# Editing a minibinder against a thioredoxin-dependent peroxiredoxin

A tyrosine in the loop between two strands is the landmark of this site on a thioredoxin-dependent peroxiredoxin from Actinomycetota. A helical minibinder of 92 residues is modelled against it. Every structure and binding effect described here comes from computation, and nothing has been measured.

Target sequence: MATIGEMAPDFSLPDQHGNTVTLAGRRGHRTLVFFYPKANTSGCTTQACGLRDVAEQIGDVAIIGISPDSPTRQLNWDTKHTLGFPLLSDPDHAVAEAFGSWGQKKLYGKVYDGIIRSAYLIDADGRIEQAWPKISPKDTPIKLLAALEA

Starting binder: PSALLRIAIELLIDGNPRARRALLRLADRIALEEEEGEEASEEEIAELKAEFEDDDEYDRVYDIMRRYVRFARRHGLDYRDRAAARAFARSQ

The two are predicted to dock like this:
Amino acid sequence: MATIGEMAPDFSLPDQHGNTVTLAGRRGHRTLVFFYPKANTSGCTTQACGLRDVAEQIGDVAIIGISPDSPTRQLNWDTKHTLGFPLLSDPDHAVAEAFGSWGQKKLYGKVYDGIIRSAYLIDADGRIEQAWPKISPKDTPIKLLAALEA
Amino acid sequence: PSALLRIAIELLIDGNPRARRALLRLADRIALEEEEGEEASEEEIAELKAEFEDDDEYDRVYDIMRRYVRFARRHGLDYRDRAAARAFARSQ
């Protein structure tokens, strides 16, 4: 469970290019990690493009997206929208579970588990600085910018 | 196939009338857009979204229904017919 003030769950996952990305490798820099249900859907694209559009404003803050999608699907999405940041594949949703971003959802009373759209700002020491365990696509860049100015 | 895909198909085949109607409204909207190029108004989108828990669920179900409508068209099937939903299930 990702809790403000505690060490963020570590991860080691392939990005869309097949390169391993680790949270430990981001020490010394703040990192925004966001979880999204499925690459190349309307809401996920709004969120990712919003973060892409503010990337120059946020300076030395890394952006990392994580979903169950394959590296290939992530790469196609990245290319289509020129997202330009790592999109990590978590097919077993283990990293999402560790953050608390995998949970129960319902469709007309039918229960299933899935990714809960969420975001976490991780400080240079690897601790959770801000946690948005459920966040809208449009709010993601807004909340990030606000948190960086506080 | 995802759990949500299986559930959507189940609702198309054996869902309660409200669930089935909500999914078929999406199918109707998708078919209209693809056949006539008519985009949904903001009011229409809001009405469609009201049947779902949140925008992420709406987006994912919309994508599933688009795949279903296109599948039905390619195979000469009526997407409102339960037989089409059963055929789609087998293809997944």

The target's Tyr108, together with Leu107, Lys110 and Tyr112 on the flanking strands, forms a patch that meets mostly nonpolar binder side chains. The binder's fourth helix also reaches a second patch, around target Pro37, Gly43 and Arg117. Each design makes one edit to the current lead, initially the starting binder, and only edits that improve on it are carried forward.

1. With L4W, predicted affinity falls sharply. Leu4, in the binder's first helix, rests against target Leu107 and Tyr112, whereas the tryptophan design cannot be placed reliably. The double ring is probably a poor fit for the space that leucine fills.

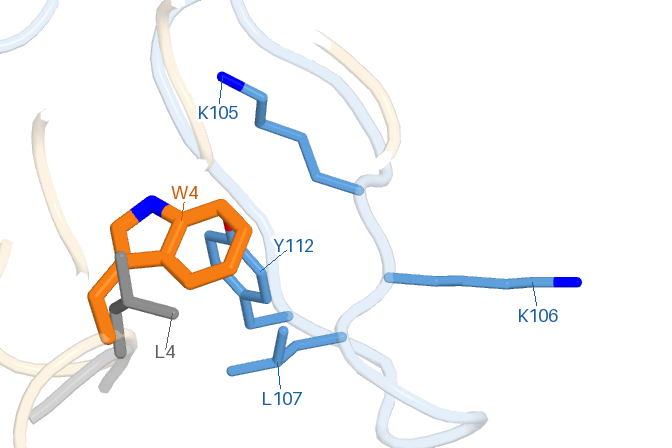
L4W is overlaid on the earlier design's pose, with the old side chain gray, the new one orange, and target Lys105, Lys106, Leu107 and Tyr112 blue. The close-ups each come from a single predicted structure, whose polar contacts are dashed; a bond that most other predictions lack is treated as absent in the text.

2. L4F makes predicted affinity fall steeply. No dependable binding arrangement emerges, although phenylalanine is nonpolar and smaller than tryptophan. Hydrophobicity alone seems insufficient beside target Leu107 and Tyr112.

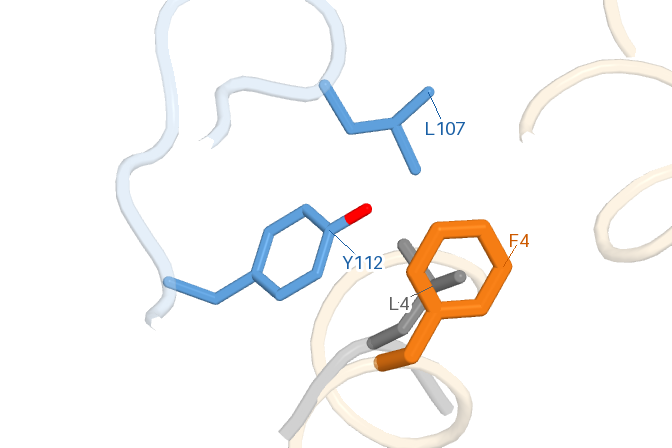
L4F is shown with target Leu107 and Tyr112.

3. A19M brings a large fall in predicted affinity. Ala19, in the binder's second helix, lies against target Tyr108, and with methionine the binder's position becomes uncertain. A methyl group may allow a close approach to the ring that a longer chain obstructs.

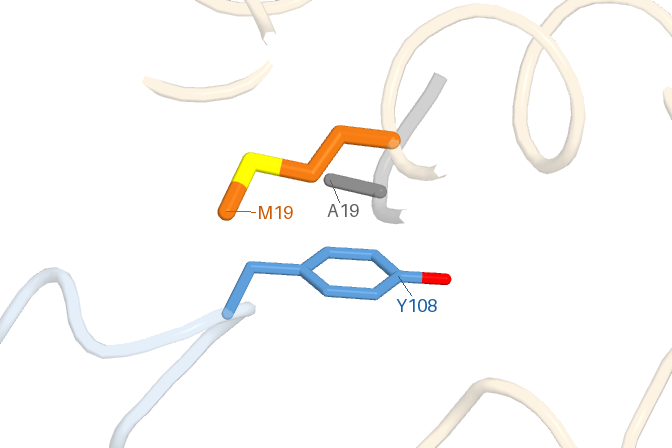
A19M is shown beside target Tyr108.

4. With R60M, predicted affinity rises greatly, and this design becomes the current lead. Arg60, in the binder's fourth helix, only grazes target Pro37 and Lys38, while methionine settles onto Pro37. The gain plausibly comes from covering the nonpolar proline ring, from removing a positive charge near the lysine, or from both.

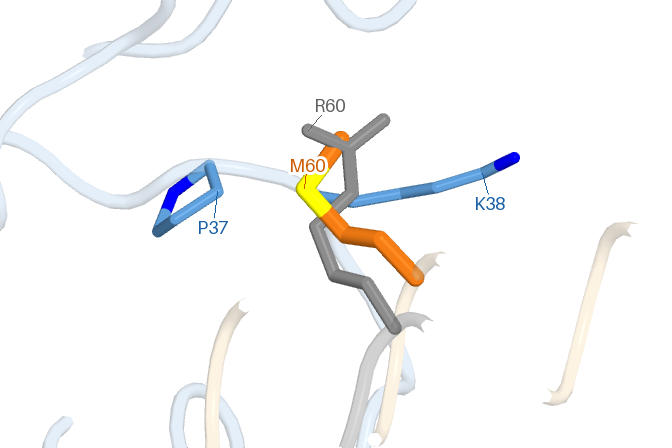
R60M is shown with target Pro37 and Lys38.

5. E10Q leaves predicted affinity about level, and the edit is not kept. Glu10, in the binder's first helix, forms a salt bridge with target Lys110, which neutral glutamine merely brushes. Binder Met60 gains contact with target Lys38. The bridge appears to add little, as is common when water competes for both charges.

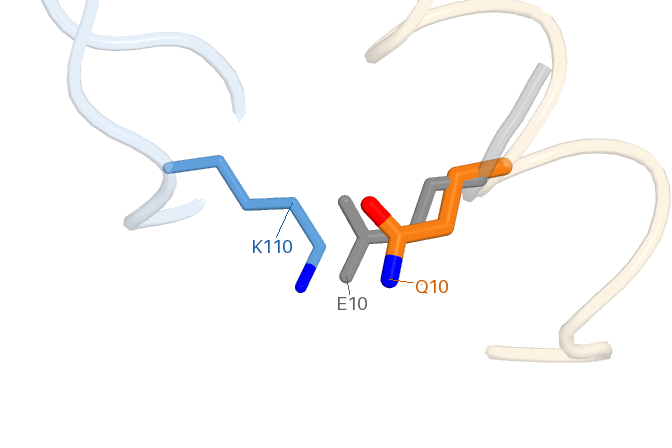
E10Q is shown beside target Lys110.

6. After L11A, predicted affinity falls. Leu11, in the binder's first helix, spans target Leu107, Tyr108 and Lys110, but alanine reaches only Tyr108. That tyrosine gains binder Leu23 as a neighbour, yet loses its contacts with binder Arg18 and Ala22 and a backbone hydrogen bond with binder Glu51. Leucine's bulk probably helps seat the whole loop.

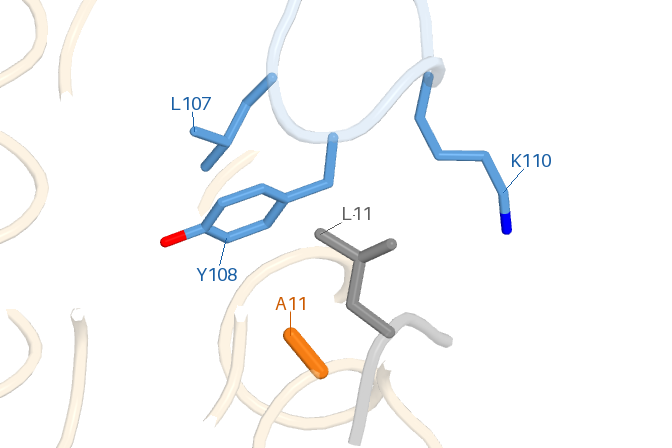
L11A is shown with target Leu107, Tyr108 and Lys110.

7. D56L causes a steep fall in predicted affinity. Asp56, in the binder's fourth helix, touches target Pro37 and forms a salt bridge with Arg117. Leucine cannot pair with that charge, and no trustworthy complex results, suggesting that the aspartate anchors this helix.

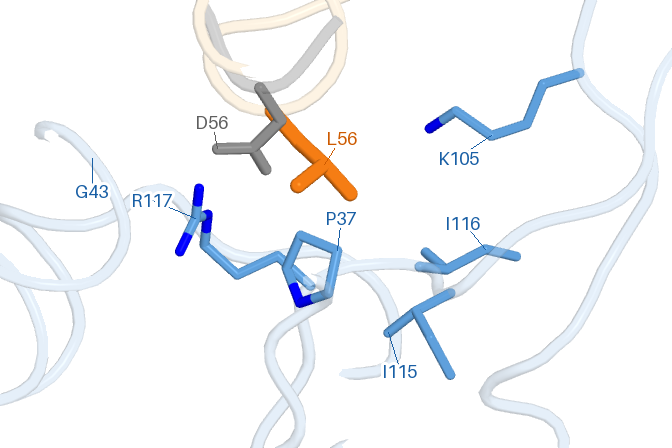
D56L is shown among target Pro37, Gly43, Lys105, Ile115, Ile116 and Arg117.

8. With D63E, predicted affinity hardly moves. Asp63, in the binder's fourth helix, forms a salt bridge with target Lys38, while the longer glutamate lies along that lysine and pairs with target Arg73 instead. Binder Met60 and Val61 gain contacts with target Lys38 and Leu107, respectively. One charge pair seems to substitute for the other.

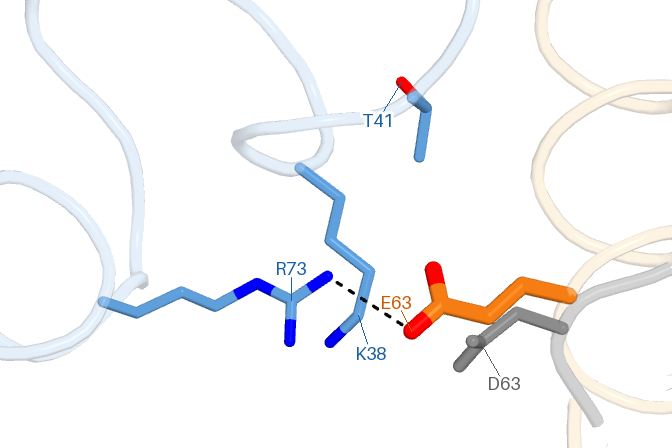
D63E is shown with target Lys38, Thr41 and Arg73.

9. D59Q makes predicted affinity fall sharply. Asp59, in the binder's fourth helix, sits against target Thr41 and Ser42 and hydrogen-bonds to the backbone of Gly43. Glutamine keeps the Thr41 contact but bonds to the Ser42 backbone instead, and binder Glu57 loses a hydrogen bond to target Tyr112. A short carboxylate likely suits the start of this target helix, where backbone NH groups tend to need partners.

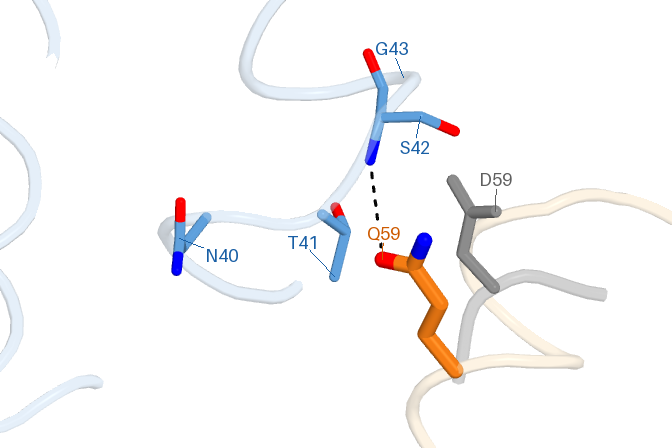
D59Q is shown with target Asn40, Thr41, Ser42 and Gly43.

10. Following F52A, predicted affinity falls a long way. Phe52, in a binder loop, presses on target Leu107, whereas alanine only skims Tyr108. The tyrosine also loses its contact with binder Arg18 and its backbone hydrogen bond with binder Glu51. Removing the ring probably leaves a nonpolar gap and loosens the surrounding fit.

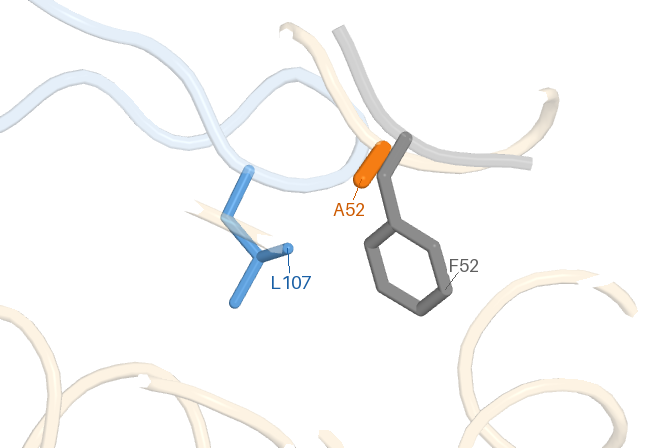
F52A is shown beside target Leu107.

11. A3Y produces a fall in predicted affinity. At this position in the binder's first helix, both side chains make only marginal contact with target Tyr112. Elsewhere, binder Asp54 gains a salt bridge with target Lys134, and binder Met60 reaches target Lys38. These contacts do not explain the loss.

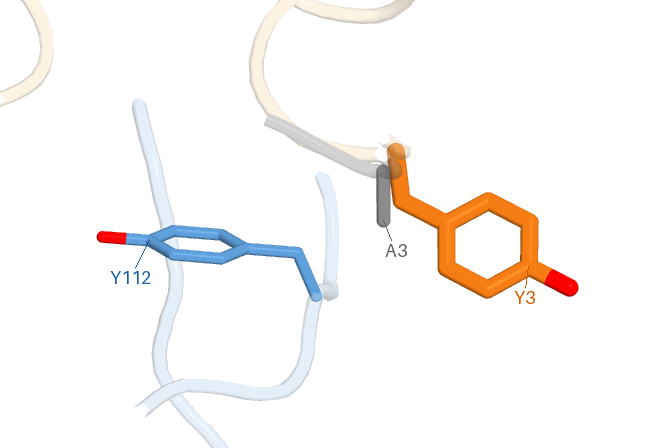
A3Y is shown beside target Tyr112.

12. E51W leaves predicted affinity essentially unchanged. Glu51, in the binder's third helix, hydrogen-bonds to target Tyr108 through both backbone and side chain, and tryptophan retains only the backbone bond. The side-chain bond appears dispensable, though added packing by binder Met60 and Val61 may compensate.

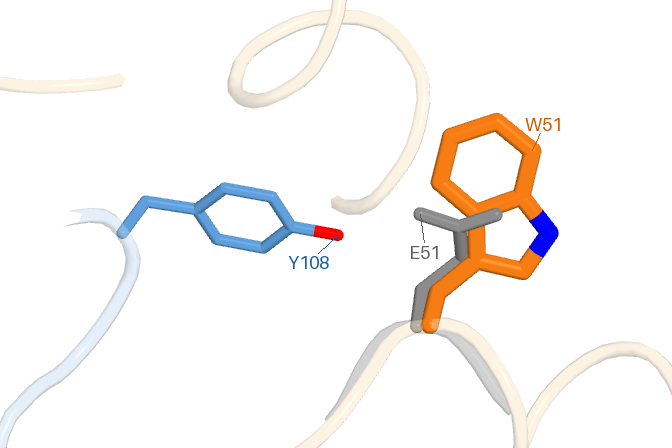
E51W is shown beside target Tyr108.

13. With L4M, predicted affinity falls heavily. Methionine keeps leucine's contact with target Tyr112 but loses Leu107. Despite some new contacts elsewhere, binder Arg18 leaves target Tyr108, and binder Glu57 no longer bonds to Tyr112. Together with the aromatic edits, this suggests a need for leucine's compact, branched shape.

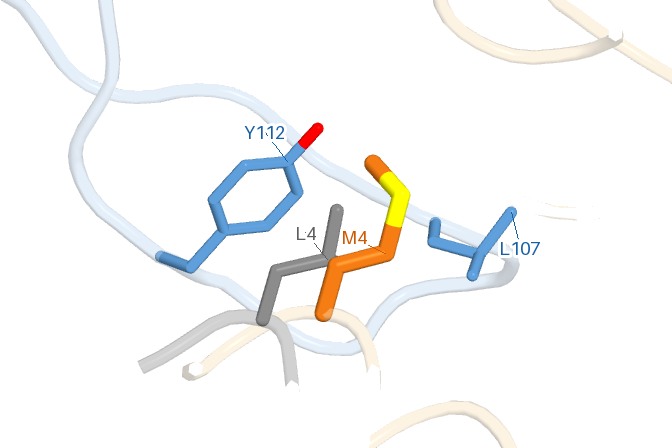
L4M is shown with target Leu107 and Tyr112.

14. L4Y leads to a large fall in predicted affinity. The new tyrosine lies against target Tyr112 and hydrogen-bonds to it and to Lys105, but gives up Leu107. Binder Arg18 again leaves target Tyr108. The new bonds, even with extra packing elsewhere, apparently cannot replace a side chain fitted across both strands.

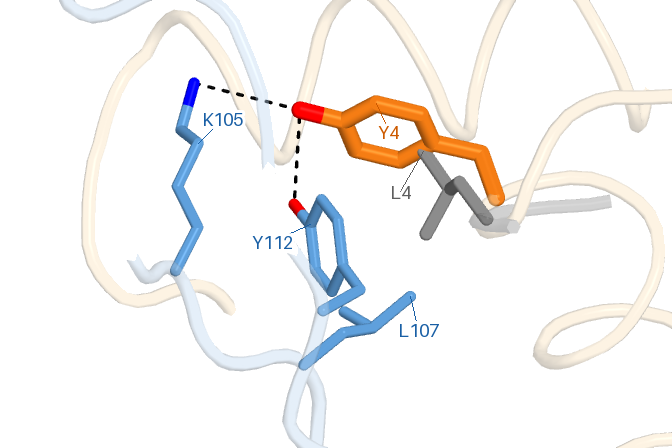
L4Y is shown with target Lys105, Leu107 and Tyr112.

15. With L11D, predicted affinity falls. Aspartate trades leucine's packing against target Leu107, Tyr108 and Lys110 for a salt bridge with Lys110, and binder Glu57 gains another with target Lys105. As with alanine here, the lost nonpolar surface is the likely cost.

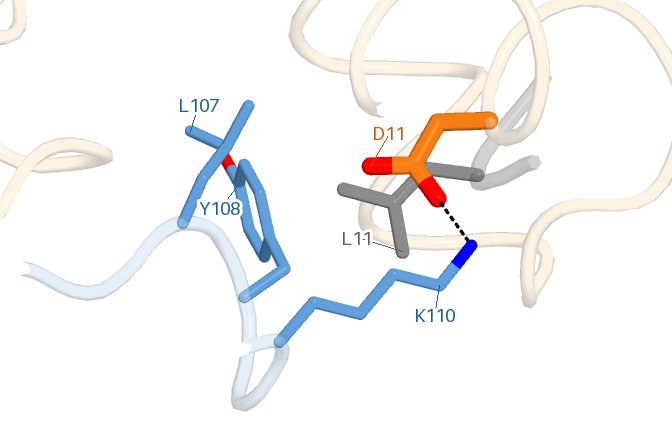
L11D is shown with target Leu107, Tyr108 and Lys110.

16. V61L holds predicted affinity roughly steady, so the current lead stands. Val61, in the binder's fourth helix, scarcely reaches target Leu107, while the longer leucine rests against it. Binder Phe52 also gains contact with target Tyr108. Extra packing may add little where other binder residues already surround Leu107.

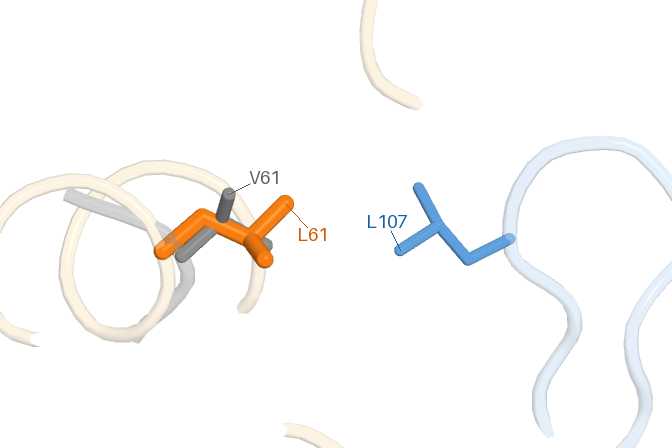
V61L is shown beside target Leu107.

17. With E57V, predicted affinity rises sharply, and the edit is kept. Glu57, in the binder's fourth helix, touches target Leu107 and hydrogen-bonds to Tyr112, whereas valine lies against target Lys105. Binder Asp54 now forms a salt bridge with that lysine, and binder Met60 and Val61 meet target Lys38 and Leu107. Those last two contacts also appear in designs that do not improve, so the likelier cause is at Lys105, where valine can cover the hydrocarbon stem while aspartate pairs with the charged tip.

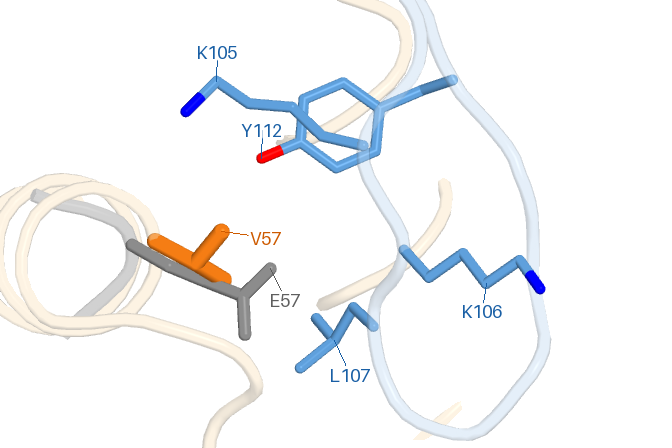
E57V is shown with target Lys105, Lys106, Leu107 and Tyr112.

The best design overall carries R60M and E57V. Its predicted affinity is far above that of the starting binder, and its interface is modelled with confidence.

Final binder: PSALLRIAIELLIDGNPRARRALLRLADRIALEEEEGEEASEEEIAELKAEFEDDDVYDMVYDIMRRYVRFARRHGLDYRDRAAARAFARSQ

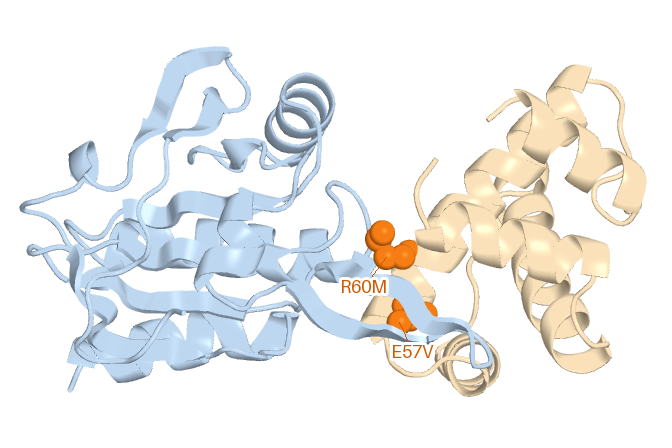
The final complex is shown with the target pale blue, the binder pale orange, and the side chains changed by R60M and E57V as orange spheres.

Around target Leu107, Tyr108 and Tyr112, the predictions favor closely fitted nonpolar side chains on the binder: leucine at positions 4 and 11, a small alanine at 19 and the phenylalanine ring at 52. Along the binder's fourth helix, they favor aspartate at 56 for target Arg117 and at 59 for the backbone of target Gly43. Beside these, they prefer valine at 57 against target Lys105 and methionine at 60 against target Pro37 and Lys38. Binder positions 10, 51, 61 and 63 tolerate the edits tried, without clear benefit.

The predictions argue against replacing binder Leu4 with a ring or with methionine, enlarging Ala3 or Ala19, trimming Leu11 or Phe52, and exchanging Asp56 or Asp59 for a neutral residue. They also disfavor giving up the packing of binder Leu4 or Leu11 against target Leu107 in return for a hydrogen bond or salt bridge.